A nanobody against a Bacteroidota hotdog fold thioesterase

This site on a hotdog fold thioesterase from Bacteroidota poses a problem of mixed chemistry. Its strands and loops set hydrophobic side chains beside charged ones, so a binder must cover the former while leaving the latter either water or a polar partner. All structures here are models, and the effects on binding are predicted from them rather than measured.

Target sequence: METLGVQFIERGKDFLLACMPIHSGVYQPMGCLHGGATVALAESTGSMLSLLYINRDNQCAMGLEISANHIRSKKEGTLFAKAEMLYNGKRTHVIQINIHDENKLLISFCKMTNIIYLKYPTH

Starting nanobody: QVQLQESGGGLVQSGGSLRLSCAASRNISRLVYMGWYRQAPGNQRELVASILSGGSTHYVDSVKGRFTISRDIAENTVYLQMNSLNPEDTAVYYCKGIQIIRGQKVVYWGKGTQVTVSS

Numbering is sequential along each chain. Initially, the binder's Tyr33 in CDR1 and framework Tyr37 hydrogen-bond to target Glu10. CDR3 lies against target Gln7, Ile9 and Cys19, while CDR2 meets target Phe80, Glu102 and Lys104. Each mutant is made from the best design so far, the incumbent, and compared with it.

1. Carrying glycine 55 to lysine, serine 56 to aspartate and glycine 103 to proline, the modelled complex appears far less stable than the incumbent's. In CDR2, Gly55 grazes target Glu102 and Ser56 rests on target Lys104; in CDR3, the Gly103 backbone hydrogen-bonds to target Gln7. The mutant cannot be placed reliably. Replacing two glycines may restrict the loops, but no single change can be blamed.

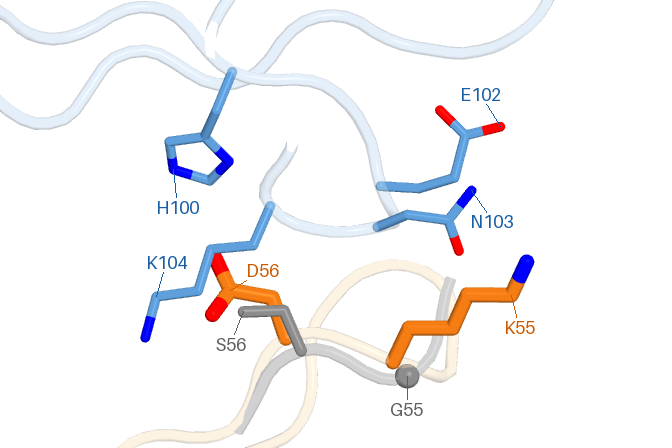
Serine 56 to aspartate and glycine 55 to lysine, overlaid on the earlier pose, with old side chains gray, new ones orange, and target His100, Glu102, Asn103 and Lys104 blue. Dashes in these pictures mark polar contacts in a single prediction; the discussion ignores those that don't recur across predictions.

2. The prediction for serine 53 to lysine places it about level with the incumbent. Ser53 in CDR2 only brushes target Phe80 and Glu102, whereas the longer lysine lies against Glu102. The charges are complementary, but no salt bridge appears, and the starting design stays.

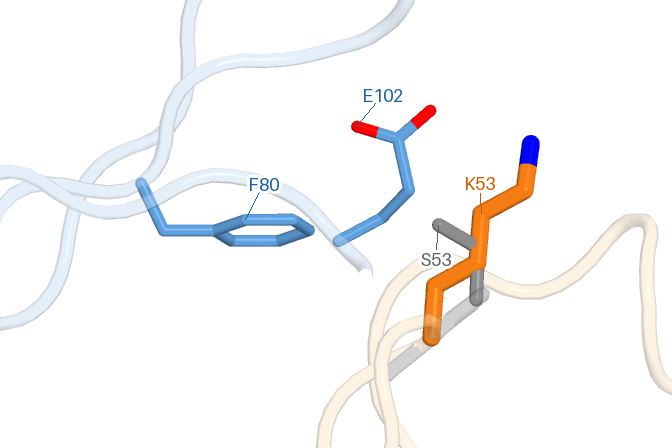
Serine 53 to lysine, beside target Phe80 and Glu102.

3. The computed outcome for glycine 54 to serine is a gain over the incumbent. Gly54 in CDR2 makes a backbone-to-backbone hydrogen bond with target Glu102. Serine instead packs against that residue and hydrogen-bonds to target His100, while binder Ser56 loses its packing on target Lys104. A small hydroxyl-bearing side chain seems to suit this polar patch, and Ser54 is carried forward.

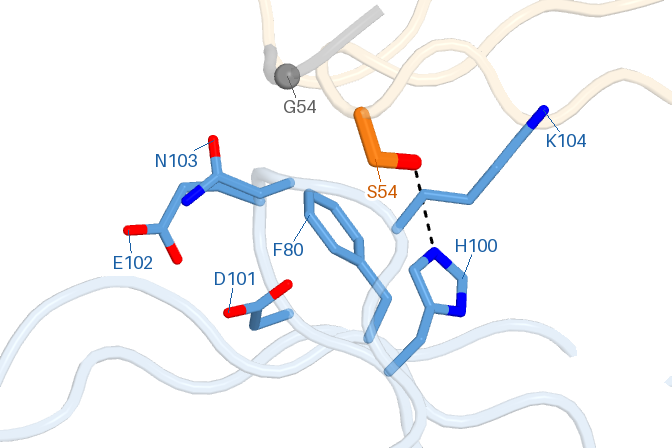
Glycine 54 to serine, with target Phe80, His100 and Glu102.

4. Next is serine 56 to tryptophan, predicted to give a much looser binder than the incumbent. Ser56 now sits just within reach of target His100 and Lys104. With tryptophan no dependable binding arrangement emerges, perhaps because the rigid indole ring finds no room there.

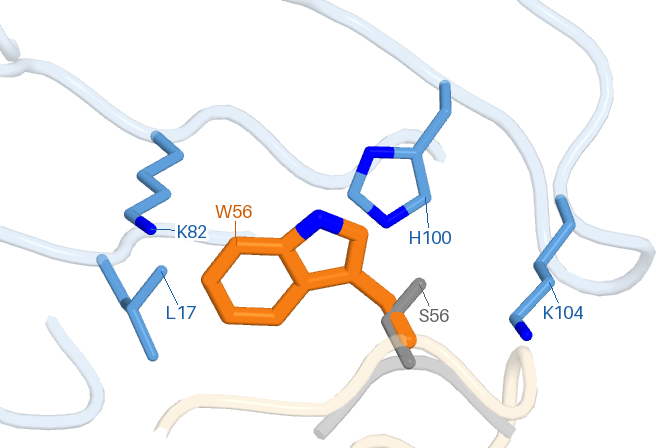
Serine 56 to tryptophan, near target Leu17, Lys82, His100 and Lys104.

5. Changing serine 54 to arginine is expected to make the nanobody bind far worse. Serine hydrogen-bonds to target His100 and lies against Glu102, whereas the mutant has no convincing placement. Arginine might seem a natural partner for the target's glutamate, but its bulk probably outweighs any attraction.

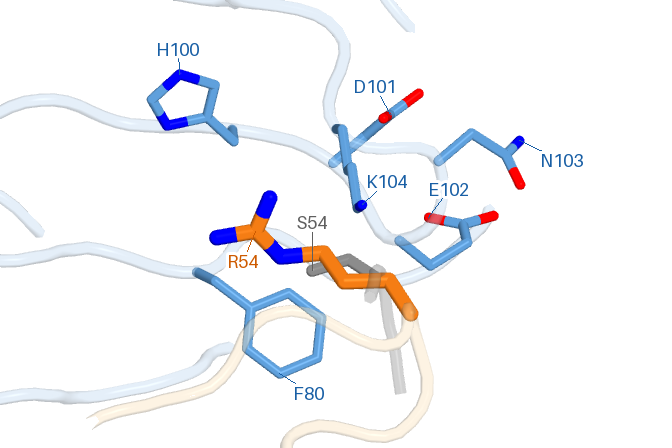
Serine 54 to arginine, with target His100, Asp101 and Glu102.

6. Introduce serine 54 to isoleucine and predicted binding declines steeply. Isoleucine's side chain cannot hydrogen-bond to target His100, and its branching puts bulk close to the backbone. The modelled complex is too uncertain to read, but together with arginine this suggests a preference for compact polar residues here.

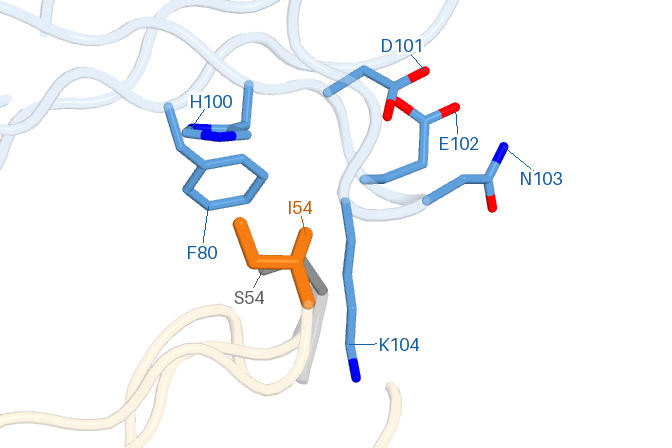
Serine 54 to isoleucine, with target Phe80, His100 and Glu102.

7. With isoleucine 98 to phenylalanine, the computed complex looks much less stable than the incumbent's. Ile98 in CDR3 makes an aliphatic contact with target Ile9, and the mutant finds no clear position. Both side chains are hydrophobic, so the size or flat shape of the ring is the likelier difficulty.

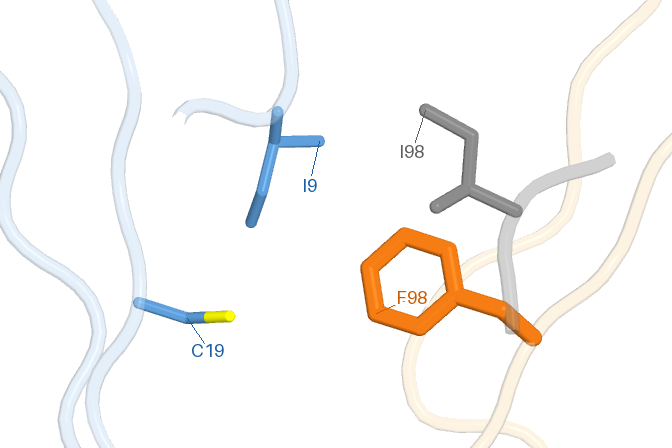
Isoleucine 98 to phenylalanine, beside target Ile9 and Cys19.

8. Histidine 58 to asparagine ranks above the incumbent in predicted binding. Like histidine, asparagine at this CDR2 position rests on target Phe15, but it adds a hydrogen bond to target Lys82, whose ammonium group is a good donor for an amide oxygen. Contacts around target Glu10 also shift: binder Lys96 gains a salt bridge, while Tyr33 loses its hydrogen bond and Leu47 its packing. Binder Ser56 regains target Lys104, and binder Val32 eases off target Phe80. The benefit may come from this whole adjustment, and Asn58 is kept.

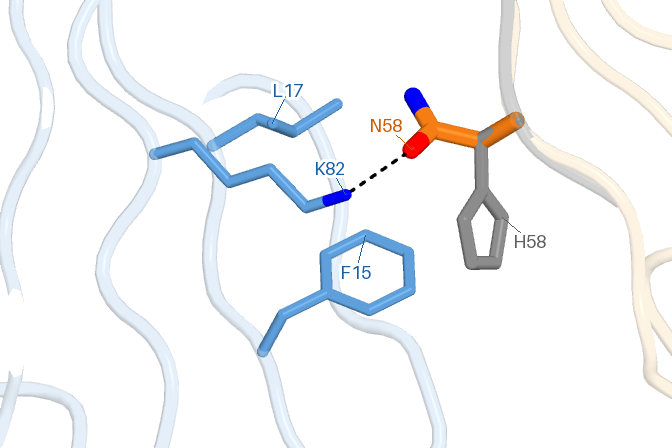
Histidine 58 to asparagine, with target Phe15, Leu17 and Lys82.

9. For valine 32 to tryptophan with serine 53 to methionine, the predicted outcome is a large loss. Val32 in CDR1 lightly touches target Ile9 and Phe80, and Ser53 skims target Phe80 and Glu102. Light contact need not mean spare room: with both enlarged, no trustworthy complex results, although their effects cannot be separated.

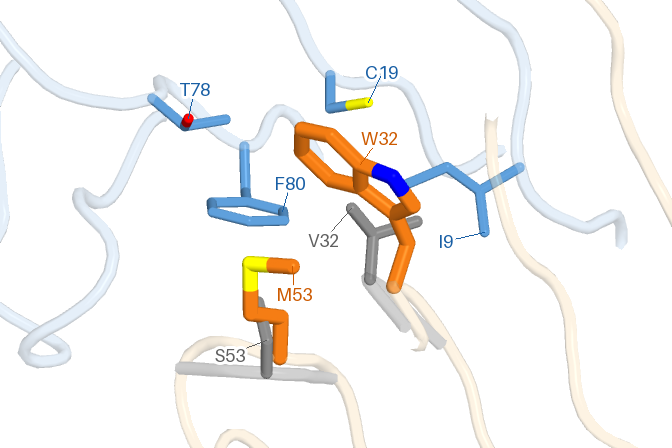
Valine 32 to tryptophan and serine 53 to methionine, near target Ile9, Cys19 and Phe80.

10. Now consider valine 32 to serine, which gives a far looser binder than the incumbent in the model. Valine's marginal contacts with target Ile9 and Phe80 do not explain so large an effect, and the mutant offers no reliable structure. Perhaps valine supports the shape of CDR1.

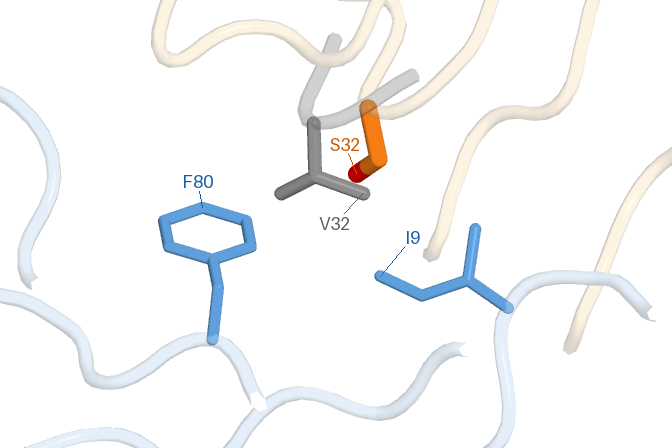
Valine 32 to serine, beside target Ile9 and Phe80.

11. Serine 53 to lysine and serine 56 to glutamine together are predicted to make the nanobody bind better. Lys53 packs against target Phe80 and Glu102, which serine scarcely reaches. Gln56 trades contact with target Lys104 for packing on His100 and a hydrogen bond to the Phe80 backbone. Binder Val32 settles onto target Ile9 and Phe80, and binder Tyr33 onto target Leu17. Meanwhile, binder Ser54 loses its bond to target His100 and packing on Glu102, and binder Lys105 its bond to the target Phe8 backbone. Lys53 alone makes little difference in mutant 2, which points to glutamine or the pairing, though the background differs. Both changes are kept.

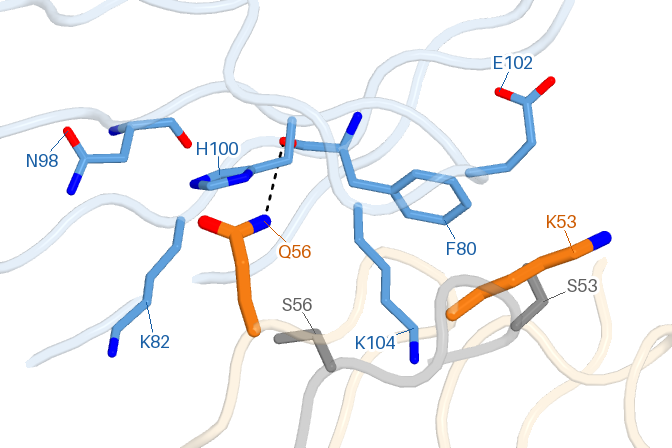
Serine 56 to glutamine and serine 53 to lysine, with target Phe80, His100, Glu102 and Lys104.

12. Introduce glycine 55 to histidine and computed binding hardly shifts. Histidine lies against target Lys104, which glycine only grazes. The position evidently accepts a larger residue, but contact with a flexible lysine may be worth little. Gly55 stays.

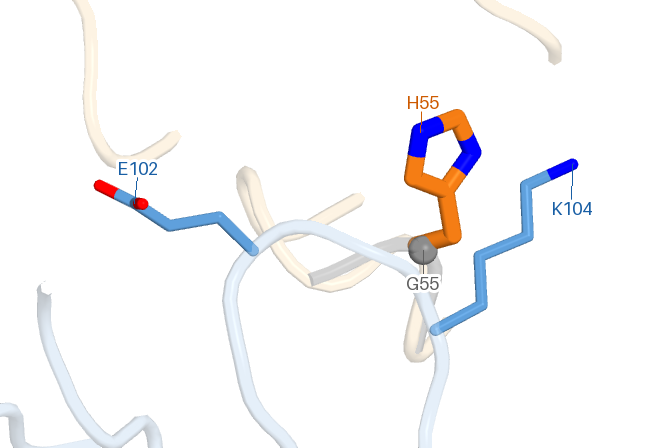
Glycine 55 to histidine, beside target Glu102 and Lys104.

13. Carrying serine 54 to phenylalanine, asparagine 58 to lysine and isoleucine 98 to valine, the modelled complex appears far less stable. In the incumbent, Ser54 packs against target Phe80 and His100, Asn58 against target Phe15 and Lys82, and Ile98 against target Ile9. The mutant has no credible placement. Phenylalanine may crowd the site, lysine may replace the hydrogen bond to target Lys82 with repulsion, and valine may fall short, but none is tested alone.

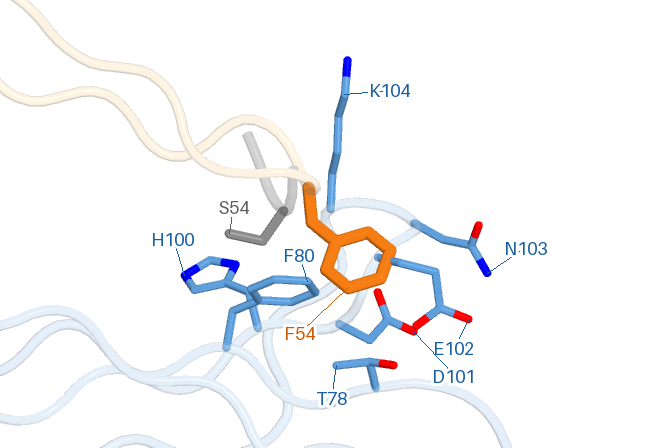
Serine 54 to phenylalanine, overlaid on the earlier pose, with target Phe80, His100 and Glu102.

14. The prediction for valine 107 to alanine puts it roughly level with the incumbent. Neither side chain at this CDR3 position makes lasting contact with the target, which probably explains the indifference. Val107 stays.

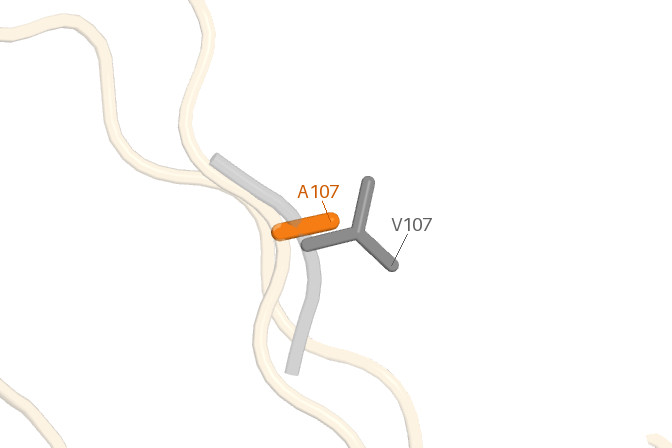
Valine 107 to alanine, with no target residue close enough to draw.

15. For serine 54 to asparagine, glutamine 99 to arginine and glycine 103 to proline, the computed outcome is a gain over the incumbent. Asn54 keeps serine's contact with target Phe80, exchanges His100 for Glu102, and hydrogen-bonds to the target Asp101 backbone, consistent with a preference for compact polar groups. In CDR3, neither Gln99 nor Arg99 steadily contacts the target, and Pro103 gives up glycine's hydrogen bond to target Gln7, only brushing it. Binder Gln56 gains packing on target Lys104 but loses its bond to Phe80, while target Lys82 loses a bond to the binder's Thr57 backbone and packing with Asn58. All three changes are kept, with no individual credit. Proline's acceptance here suggests that it does not by itself explain mutant 1.

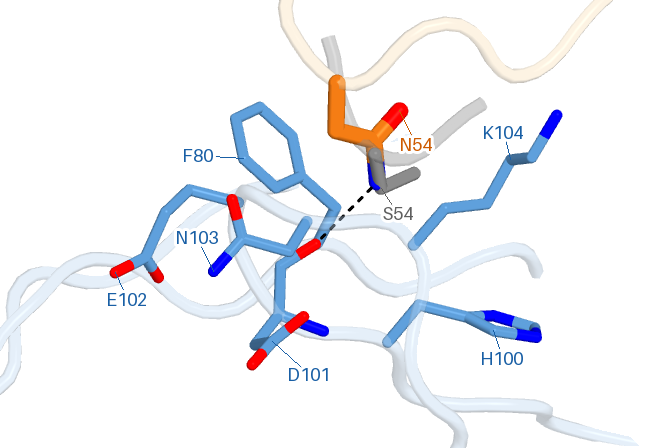
Serine 54 to asparagine, with target Phe80, His100, Asp101 and Glu102.

Mutant 15 is the best design overall, with a confidently modelled interface and far better predicted binding than the start. It carries Lys53, Asn54, Gln56, Asn58, Arg99 and Pro103.

Final sequence: QVQLQESGGGLVQSGGSLRLSCAASRNISRLVYMGWYRQAPGNQRELVASILKNGQTNYVDSVKGRFTISRDIAENTVYLQMNSLNPEDTAVYYCKGIRIIRPQKVVYWGKGTQVTVSS

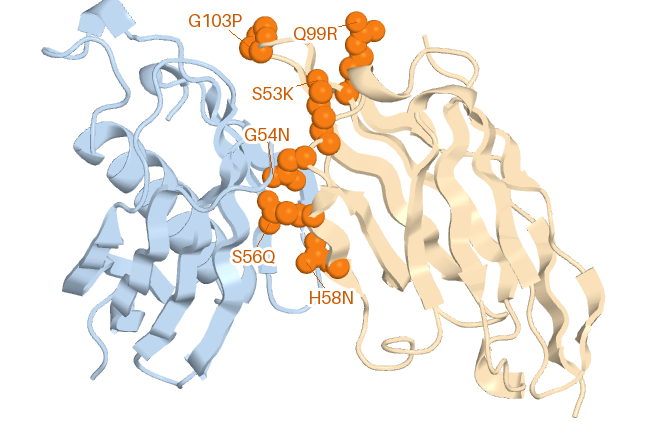
The final complex, with the target pale blue, the binder pale orange and side chains that differ from the start as orange spheres.

The predictions favor a binder that covers target Ile9 with Val32, Tyr33 and Ile98, and meets target Glu10 with a hydrogen bond from Tyr37 and a salt bridge from Lys96. Binder Leu47, Leu52 and Ile100 add packing on target Phe15, Leu17 and Gln7 respectively, while binder Arg102 and Lys105 hydrogen-bond to the target's backbone.

In CDR2 they favor polar side chains that also pack: serine or asparagine at 54 near target Phe80 and Glu102, asparagine at 58 by target Phe15 and Lys82, and glutamine at 56 paired with lysine at 53. Binder positions 55 and 107 appear indifferent to the single changes tried. The predictions argue against bulky or hydrophobic residues at 54, tryptophan at 56, phenylalanine at 98 and serine at 32.